The target is the phage tail assembly protein from Rhizobium sp. Root149: MMMVTVTLKKPVEHDGGKLTELHFNREAEVGDMILASRFSTNEEKTAVMLAALSDTPLPLFKKIKLPDFNRILDQTKHLLSDLEGNE

The starting binder is a 121-residue nanobody: QVQLVESGGGLVQAGGSLRLSCAASGFTYDIRRMHWYRQAPGKEREWVAAISARGGDTHYADSVKGRFTISRDNAKNTVYLQMNSLKPEDTAVYYCNVAARDEDGLIDYYWGQGTQVTVSS

Structure prediction before any mutation:
Amino acid sequence: MMMVTVTLKKPVEHDGGKLTELHFNREAEVGDMILASRFSTNEEKTAVMLAALSDTPLPLFKKIKLPDFNRILDQTKHLLSDLEGNE
Amino acid sequence: QVQLVESGGGLVQAGGSLRLSCAASGFTYDIRRMHWYRQAPGKEREWVAAISARGGDTHYADSVKGRFTISRDNAKNTVYLQMNSLKPEDTAVYYCNVAARDEDGLIDYYWGQGTQVTVSS
Repeated sequence: MMMVTVTLKKPVEHDGGKLTELHFNREAEVGDMILASRFSTNEEKTAVMLAALSDTPLPLFKKIKLPDFNRILDQTKHLLSDLEGNE
Repeated sequence: QVQLVESGGGLVQAGGSLRLSCAASGFTYDIRRMHWYRQAPGKEREWVAAISARGGDTHYADSVKGRFTISRDNAKNTVYLQMNSLKPEDTAVYYCNVAARDEDGLIDYYWGQGTQVTVSS
């Protein structure tokens, strides 16, 4: 099982501290996809899935700056593409 | 009704050890990742350690690597922080934080009240 840790170059502040790293230590499951299906845009669905995989509150995840988010996407592609089957 | 209760703090000499516990109760849905944070006087609260929901993956801030060990007992919904080789700069209020699902299936953070750790030189 592959574990991914992504360090944010621009930490995100929240009421109880700072989010400085995200830890992705599980594969996506159908339940994650079903949860994401409740959201309307592909961008939001992706954010919901990645927030769930990192056990991060979605409002906090949404504050991640785009360069950091793009690095997250790049390093977590394999966790998401395994659910899609054929590309 | 949801509660996180830290214990195990206290006064200890530099080089000593303490073990913190945080017991979670009242959660209806999955408790996922658990964390320890700390806040020294006049400083921002900083992340210290994290442990995955199943306990297999642990992560540490650089300032505590090799000295602190996070663990959890899922039967008791309790997270622990073993703190060895304590230094005066480890003096802080230590807070547990858990990521848990809410009734909508989304993750939210829950915080304890904190426990004081004081390391004398």

The site spans target loops around H14, N25 and D55 to P57, a strand carrying H23, and helical residues including L35 and L60. Numbering runs sequentially along each chain, without an antibody scheme. All structures and binding effects here are computed, and none has been tested experimentally. Each candidate is built on the working design, the best so far.

Is R33->L + I107->Y predicted to improve on the starting design?

Result: No, it is a large step backward. Binder R33, in CDR1, hydrogen-bonds to the backbone of target H23 and S54, while I107, in CDR3, rests against target D55, T56 and P57. Leucine cannot make those bonds and tyrosine needs more room, but the candidate has no reliable placement, and either could be responsible.

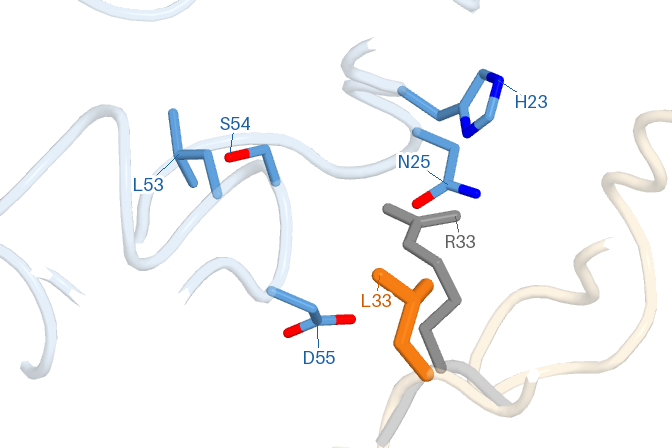
R33->L overlaid on the earlier pose near target H23, S54 and D55, with the old side chain gray, the new orange and target residues blue. Only one of the repeated predictions is pictured each time, with dashes for its possible hydrogen bonds; the text follows the consensus of the predictions, so the two can differ.

Should we expect R33->Y + S52->T to be a downgrade?

Result: Yes, a severe one, with no dependable binding arrangement. Tyrosine removes the positive charge beside target D55, and threonine adds a methyl group where binder S52 meets target N25.

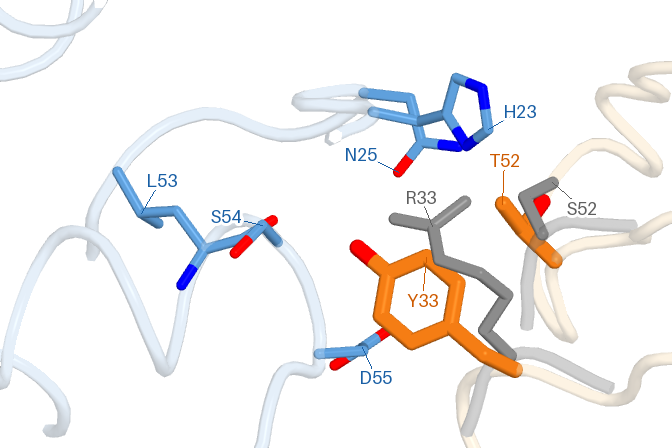
R33->Y + S52->T overlaid on the earlier pose near target H23, N25 and D55.

Would D108->K make predicted binding worse or better?

Result: Far worse. Binder D108 only grazes target P57, so its contacts do not explain why the complex becomes uncertain. Reversing the charge may disturb CDR3 itself.

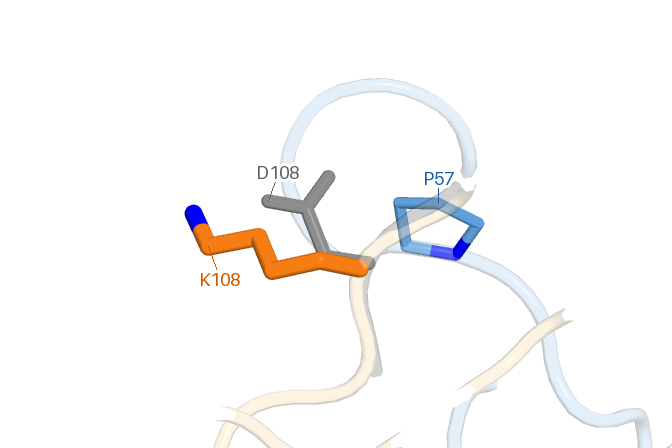
D108->K overlaid on the earlier pose beside target P57.

Would R54->E count as affinity-maturing in the model?

Result: Yes, predicted affinity rises, and E54 joins the working design. Neither side chain at this CDR2 position contacts the target steadily, and binder H59 even loses contact with target M3. The gain may reflect longer-range electrostatics, though the contacts offer no explanation.

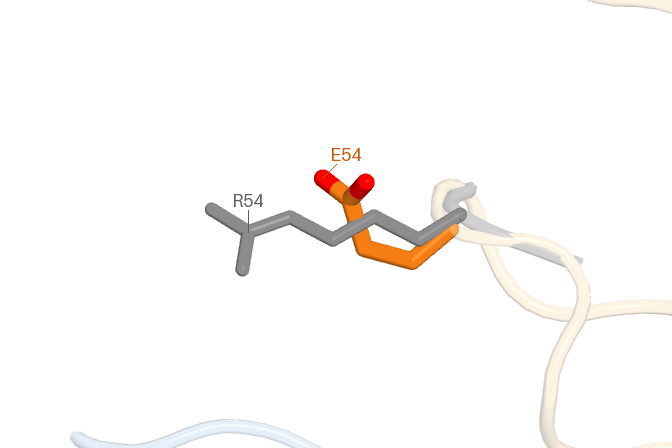
R54->E, with no target residue near enough to draw.

Would D57->S be a gain or a loss for modeled binding?

Result: Neither, so D57 stays. Binder D57 lies against target M3 and N25 and hydrogen-bonds to the latter. The shorter serine only brushes them, while binder W47 gains contact with target E21, perhaps compensating.

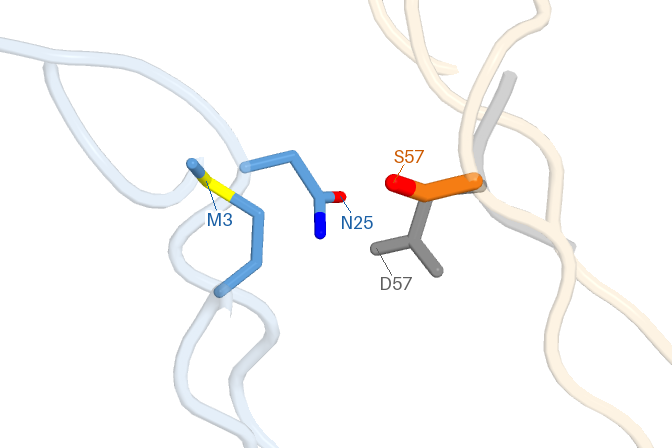
D57->S beside target M3 and N25.

Is Y109->V predicted to improve on the working design?

Result: No, it is a step backward. The ring of binder Y109, in CDR3, spans target H14, P57 and L60, whereas valine reaches only P57. Binder R33 gains a hydrogen bond to target N25, and binder D104 a salt bridge to target R38, but these apparently cannot replace the ring's broad coverage.

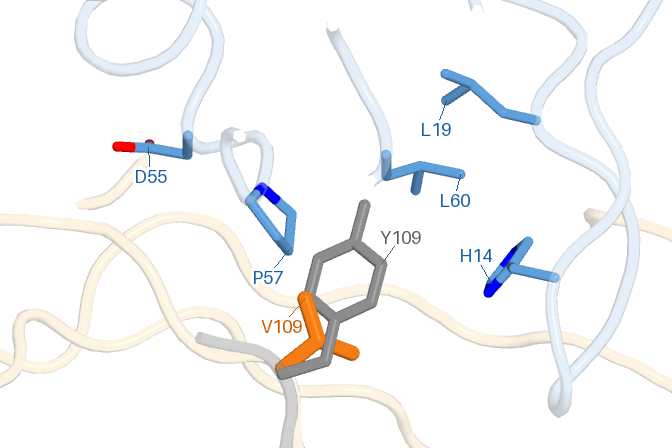
Y109->V among target H14, P57 and L60.

Should G105->V + I107->G be considered a predicted downgrade?

Result: Yes, a large one, and the binder cannot be placed with confidence. Glycine removes the side chain that covers target D55 through P57, while valine adds bulk where binder G105 skims target L35. Relocating a glycine may also change how CDR3 bends.

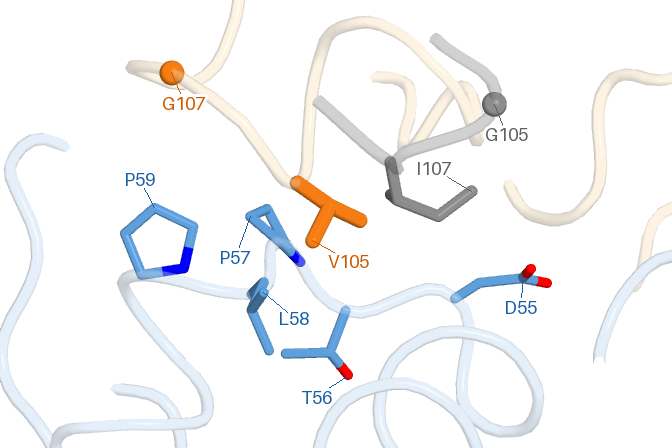
G105->V + I107->G overlaid on the earlier pose near target D55, T56 and P57.

Would A99->G + Y109->L be expected to bind worse or better?

Result: Much worse, with no trustworthy pose. Binder A99 loses the methyl group that meets target D55, and position 109 loses its ring beside target H14, P57 and L60. Both changes plausibly thin the packing.

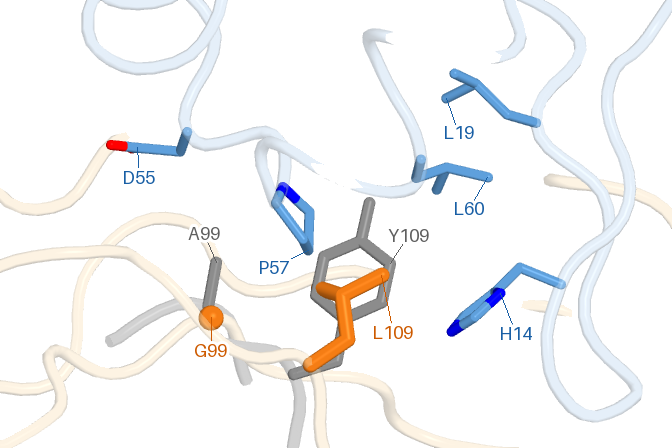
A99->G + Y109->L near target H14, D55, P57 and L60.

Is L106->F + I107->D predicted to mature affinity?

Result: No, predicted affinity erodes sharply, and the new contacts are uncertain. Binder L106 normally makes a hydrophobic contact with target L35, which phenylalanine might crowd. Aspartate at 107 would bring a negative charge beside target D55, inviting repulsion.

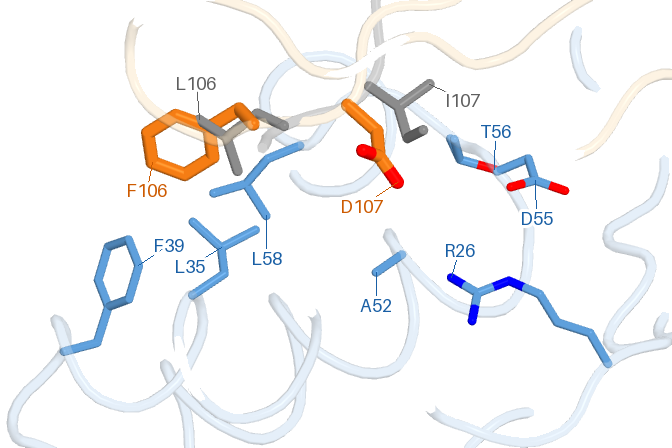
L106->F + I107->D near target L35, D55 and T56.

Is A99->Q + I107->T a computed gain or a loss?

Result: A heavy loss, leaving no convincing complex. Binder A99 and I107 both present nonpolar surfaces to target D55. Glutamine may be too long, and threonine, though branched like isoleucine, is smaller and more polar. Their effects cannot be separated here.

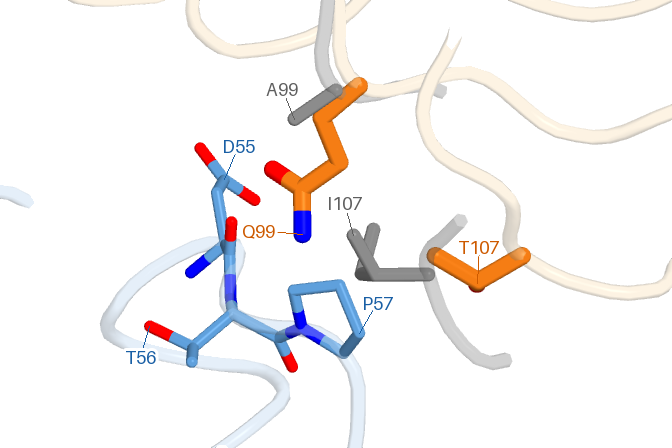
A99->Q + I107->T overlaid on the earlier pose near target D55, T56 and P57.

Does the prediction make R33->V + I107->F an improvement?

Result: No, a long step backward, with the binding geometry unresolved. Valine cannot reproduce the hydrogen bond from binder R33 to the backbone of target H23. Phenylalanine keeps position 107 hydrophobic, but offers target D55 through P57 a different shape.

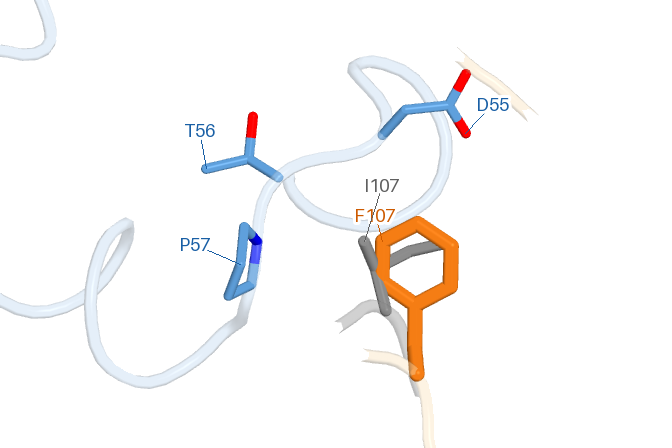
I107->F overlaid on the earlier pose near target D55, T56 and P57.

Should we expect I107->H alone to be a downgrade?

Result: Yes, a major one. Changing binder I107 is by itself enough to lose a credible pose. The target surface at D55, T56 and P57 seems to suit a branched hydrocarbon better than a polar ring, consistent with the poor showing of every paired substitution involving this position.

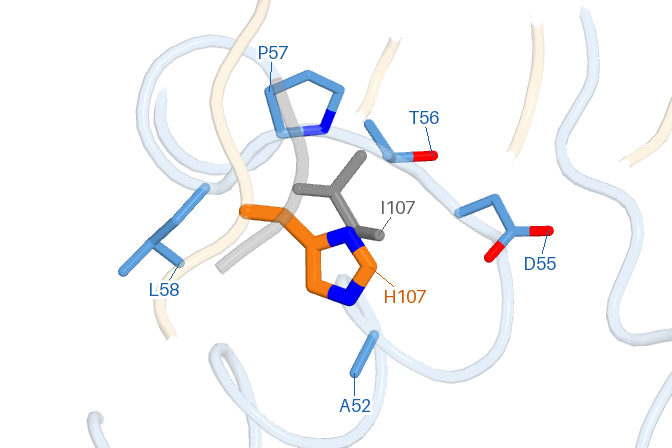
I107->H near target D55, T56 and P57.

Would Y109->T leave modeled binding worse or better?

Result: Worse. Like valine, threonine keeps target P57 but gives up H14 and L60. The same links appear from binder R33 to target N25 and binder D104 to target R38, while binder A99 leaves target D55. Polar and nonpolar replacements both fall short, suggesting that reach is what is missing.

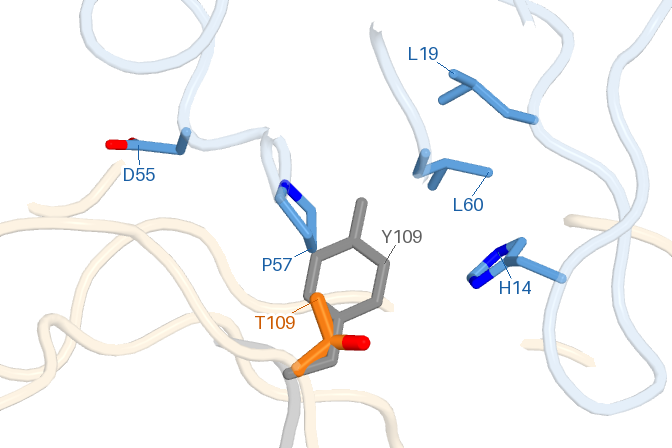
Y109->T among target H14, P57 and L60.

Would D108->V + Y109->F be expected to mature affinity?

Result: Yes, predicted affinity improves, and both substitutions are carried forward. Phenylalanine still covers target H14, P57 and L60, so that packing does not require tyrosine's hydroxyl. Valine, like the aspartate before it, only grazes target P57, and binder R33 gains a hydrogen bond to target N25. Neither substitution can take sole credit.

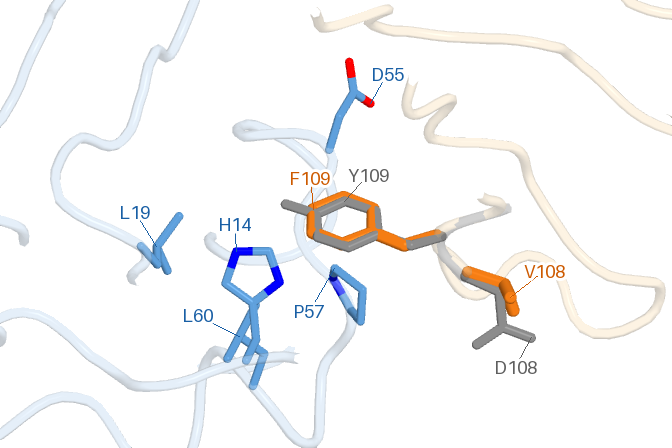
D108->V + Y109->F near target H14, P57 and L60.

Would R33->H + H59->S bring a predicted gain or a loss?

Result: A large loss. Histidine at 33 hydrogen-bonds to target N25 and D55, but lacks arginine's packing and backbone bond at target H23. Serine replaces binder H59's packing against that same residue with a hydrogen bond. The new polar contacts apparently do not make up for leaving target H23 less covered.

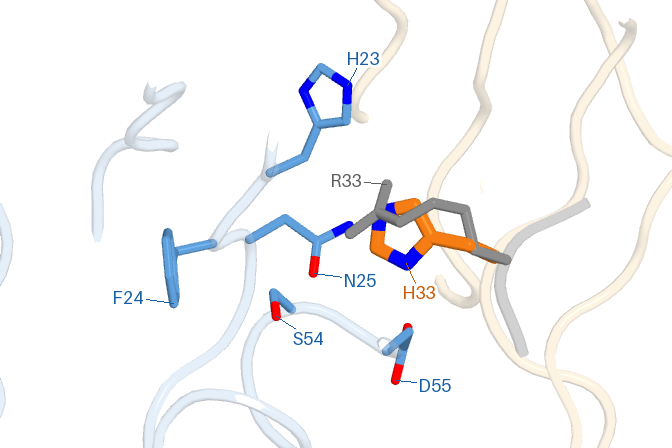
R33->H near target H23, N25 and D55.

Is R32->H + I107->F a computed improvement?

Result: No, it falls far behind and has no well-defined placement. Binder R32 forms a salt bridge with target D55, which a mostly neutral histidine is unlikely to sustain. Phenylalanine again replaces the isoleucine lying along that same target loop, so either change could contribute.

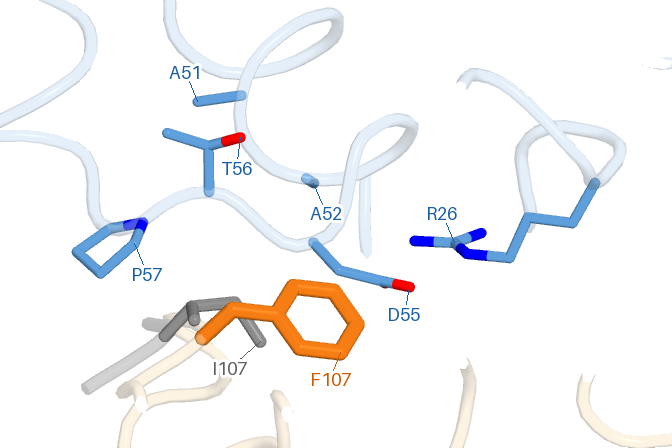
I107->F near target D55, T56 and P57.

Should G56->N + F109->W be considered a downgrade in the model?

Result: No, an upgrade, and both enter the working design. Tryptophan retains target H14, P57 and L60, extends to T56, and hydrogen-bonds to the backbone of D55. Its larger ring system has an NH donor that phenylalanine lacks. Binder N56 lightly touches target M3 and N25, where glycine made no steady contact. Binder R33 also gains a salt bridge with target D55, and binder E54 a hydrogen bond to target N25. Tryptophan offers the more obvious explanation, but the pair is tested together.

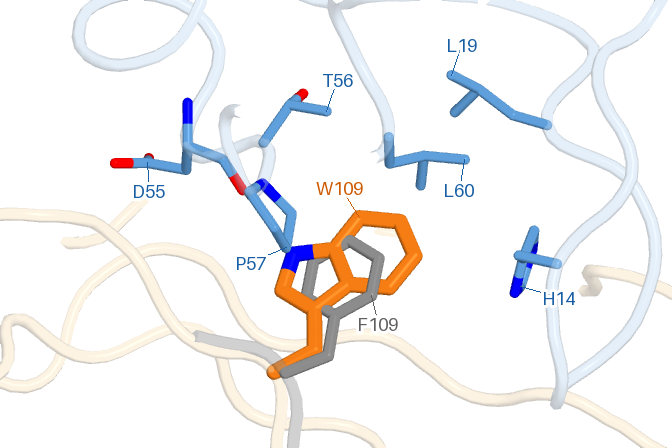
F109->W among target H14, D55, T56, P57 and L60.

Is R32->F + N56->L predicted to be affinity-maturing?

Result: No, predicted affinity drops steeply. Neither new side chain holds a steady contact. Phenylalanine removes a positive charge near target R26 but also the salt bridge to target D55, and binder E54 and D57 lose contacts with target N25. Gains elsewhere, including a salt bridge from binder R101 to target D32, appear insufficient.

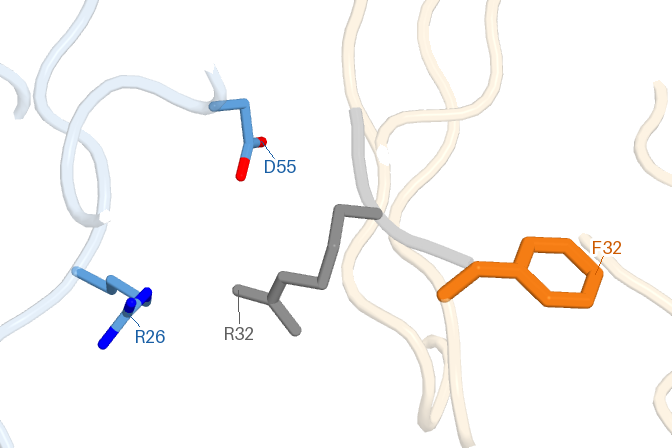
R32->F near target R26 and D55.

Would W109->L be a gain or a loss for predicted binding?

Result: A loss. Leucine keeps only target P57, giving up H14, T56, L60 and the backbone bond to D55. Binder R33 also loses its salt bridge, while binder W111 shifts from target G16 to D15. Hydrophobicity alone seems unable to replace a broad aromatic surface.

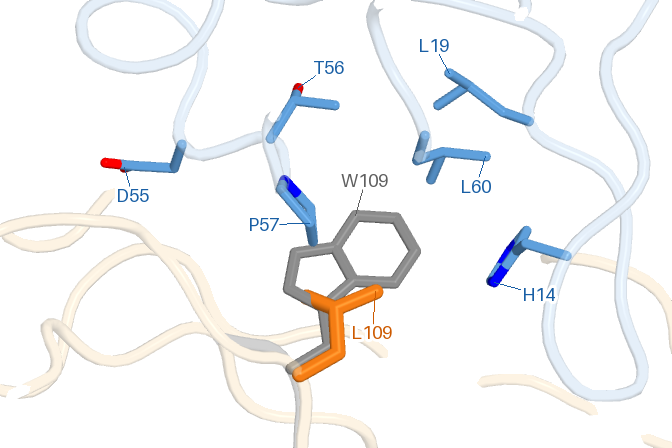
W109->L among target H14, D55, P57 and L60.

The best design overall carries R54->E + G56->N + D108->V + Y109->W: QVQLVESGGGLVQAGGSLRLSCAASGFTYDIRRMHWYRQAPGKEREWVAAISAEGNDTHYADSVKGRFTISRDNAKNTVYLQMNSLKPEDTAVYYCNVAARDEDGLIVWYWGQGTQVTVSS

It is predicted to bind far better than the starting nanobody, and its interface is modeled with confidence.

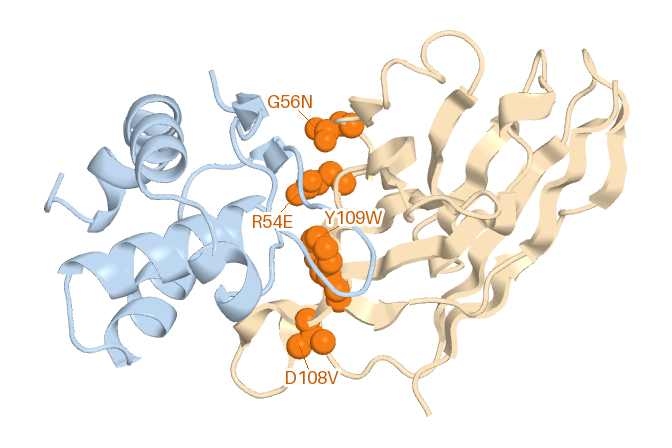
The whole final complex, with the target pale blue, the binder pale orange and side chains that differ from the start as orange spheres.

What, then, does this target want from a binder? The predictions favor close coverage of its D55 to P57 loop, with isoleucine at binder position 107 and an aromatic ring at 109. The best design uses tryptophan there, combining broad packing with a backbone hydrogen bond. They also favor keeping binder R32 and R33 paired with target D55, with R33 reaching target H23 and N25 as well, although these arginines are only ever replaced alongside other residues. The same caution applies to keeping binder H59, A99 and L106.

Around the edge, the predictions favor glutamate at binder position 54, accept asparagine at 56 and valine at 108 within improving pairs, and tolerate serine at 57. They argue against lysine at 108, smaller nonaromatic side chains at 109, and changes that give up I107 or the arginines facing target D55.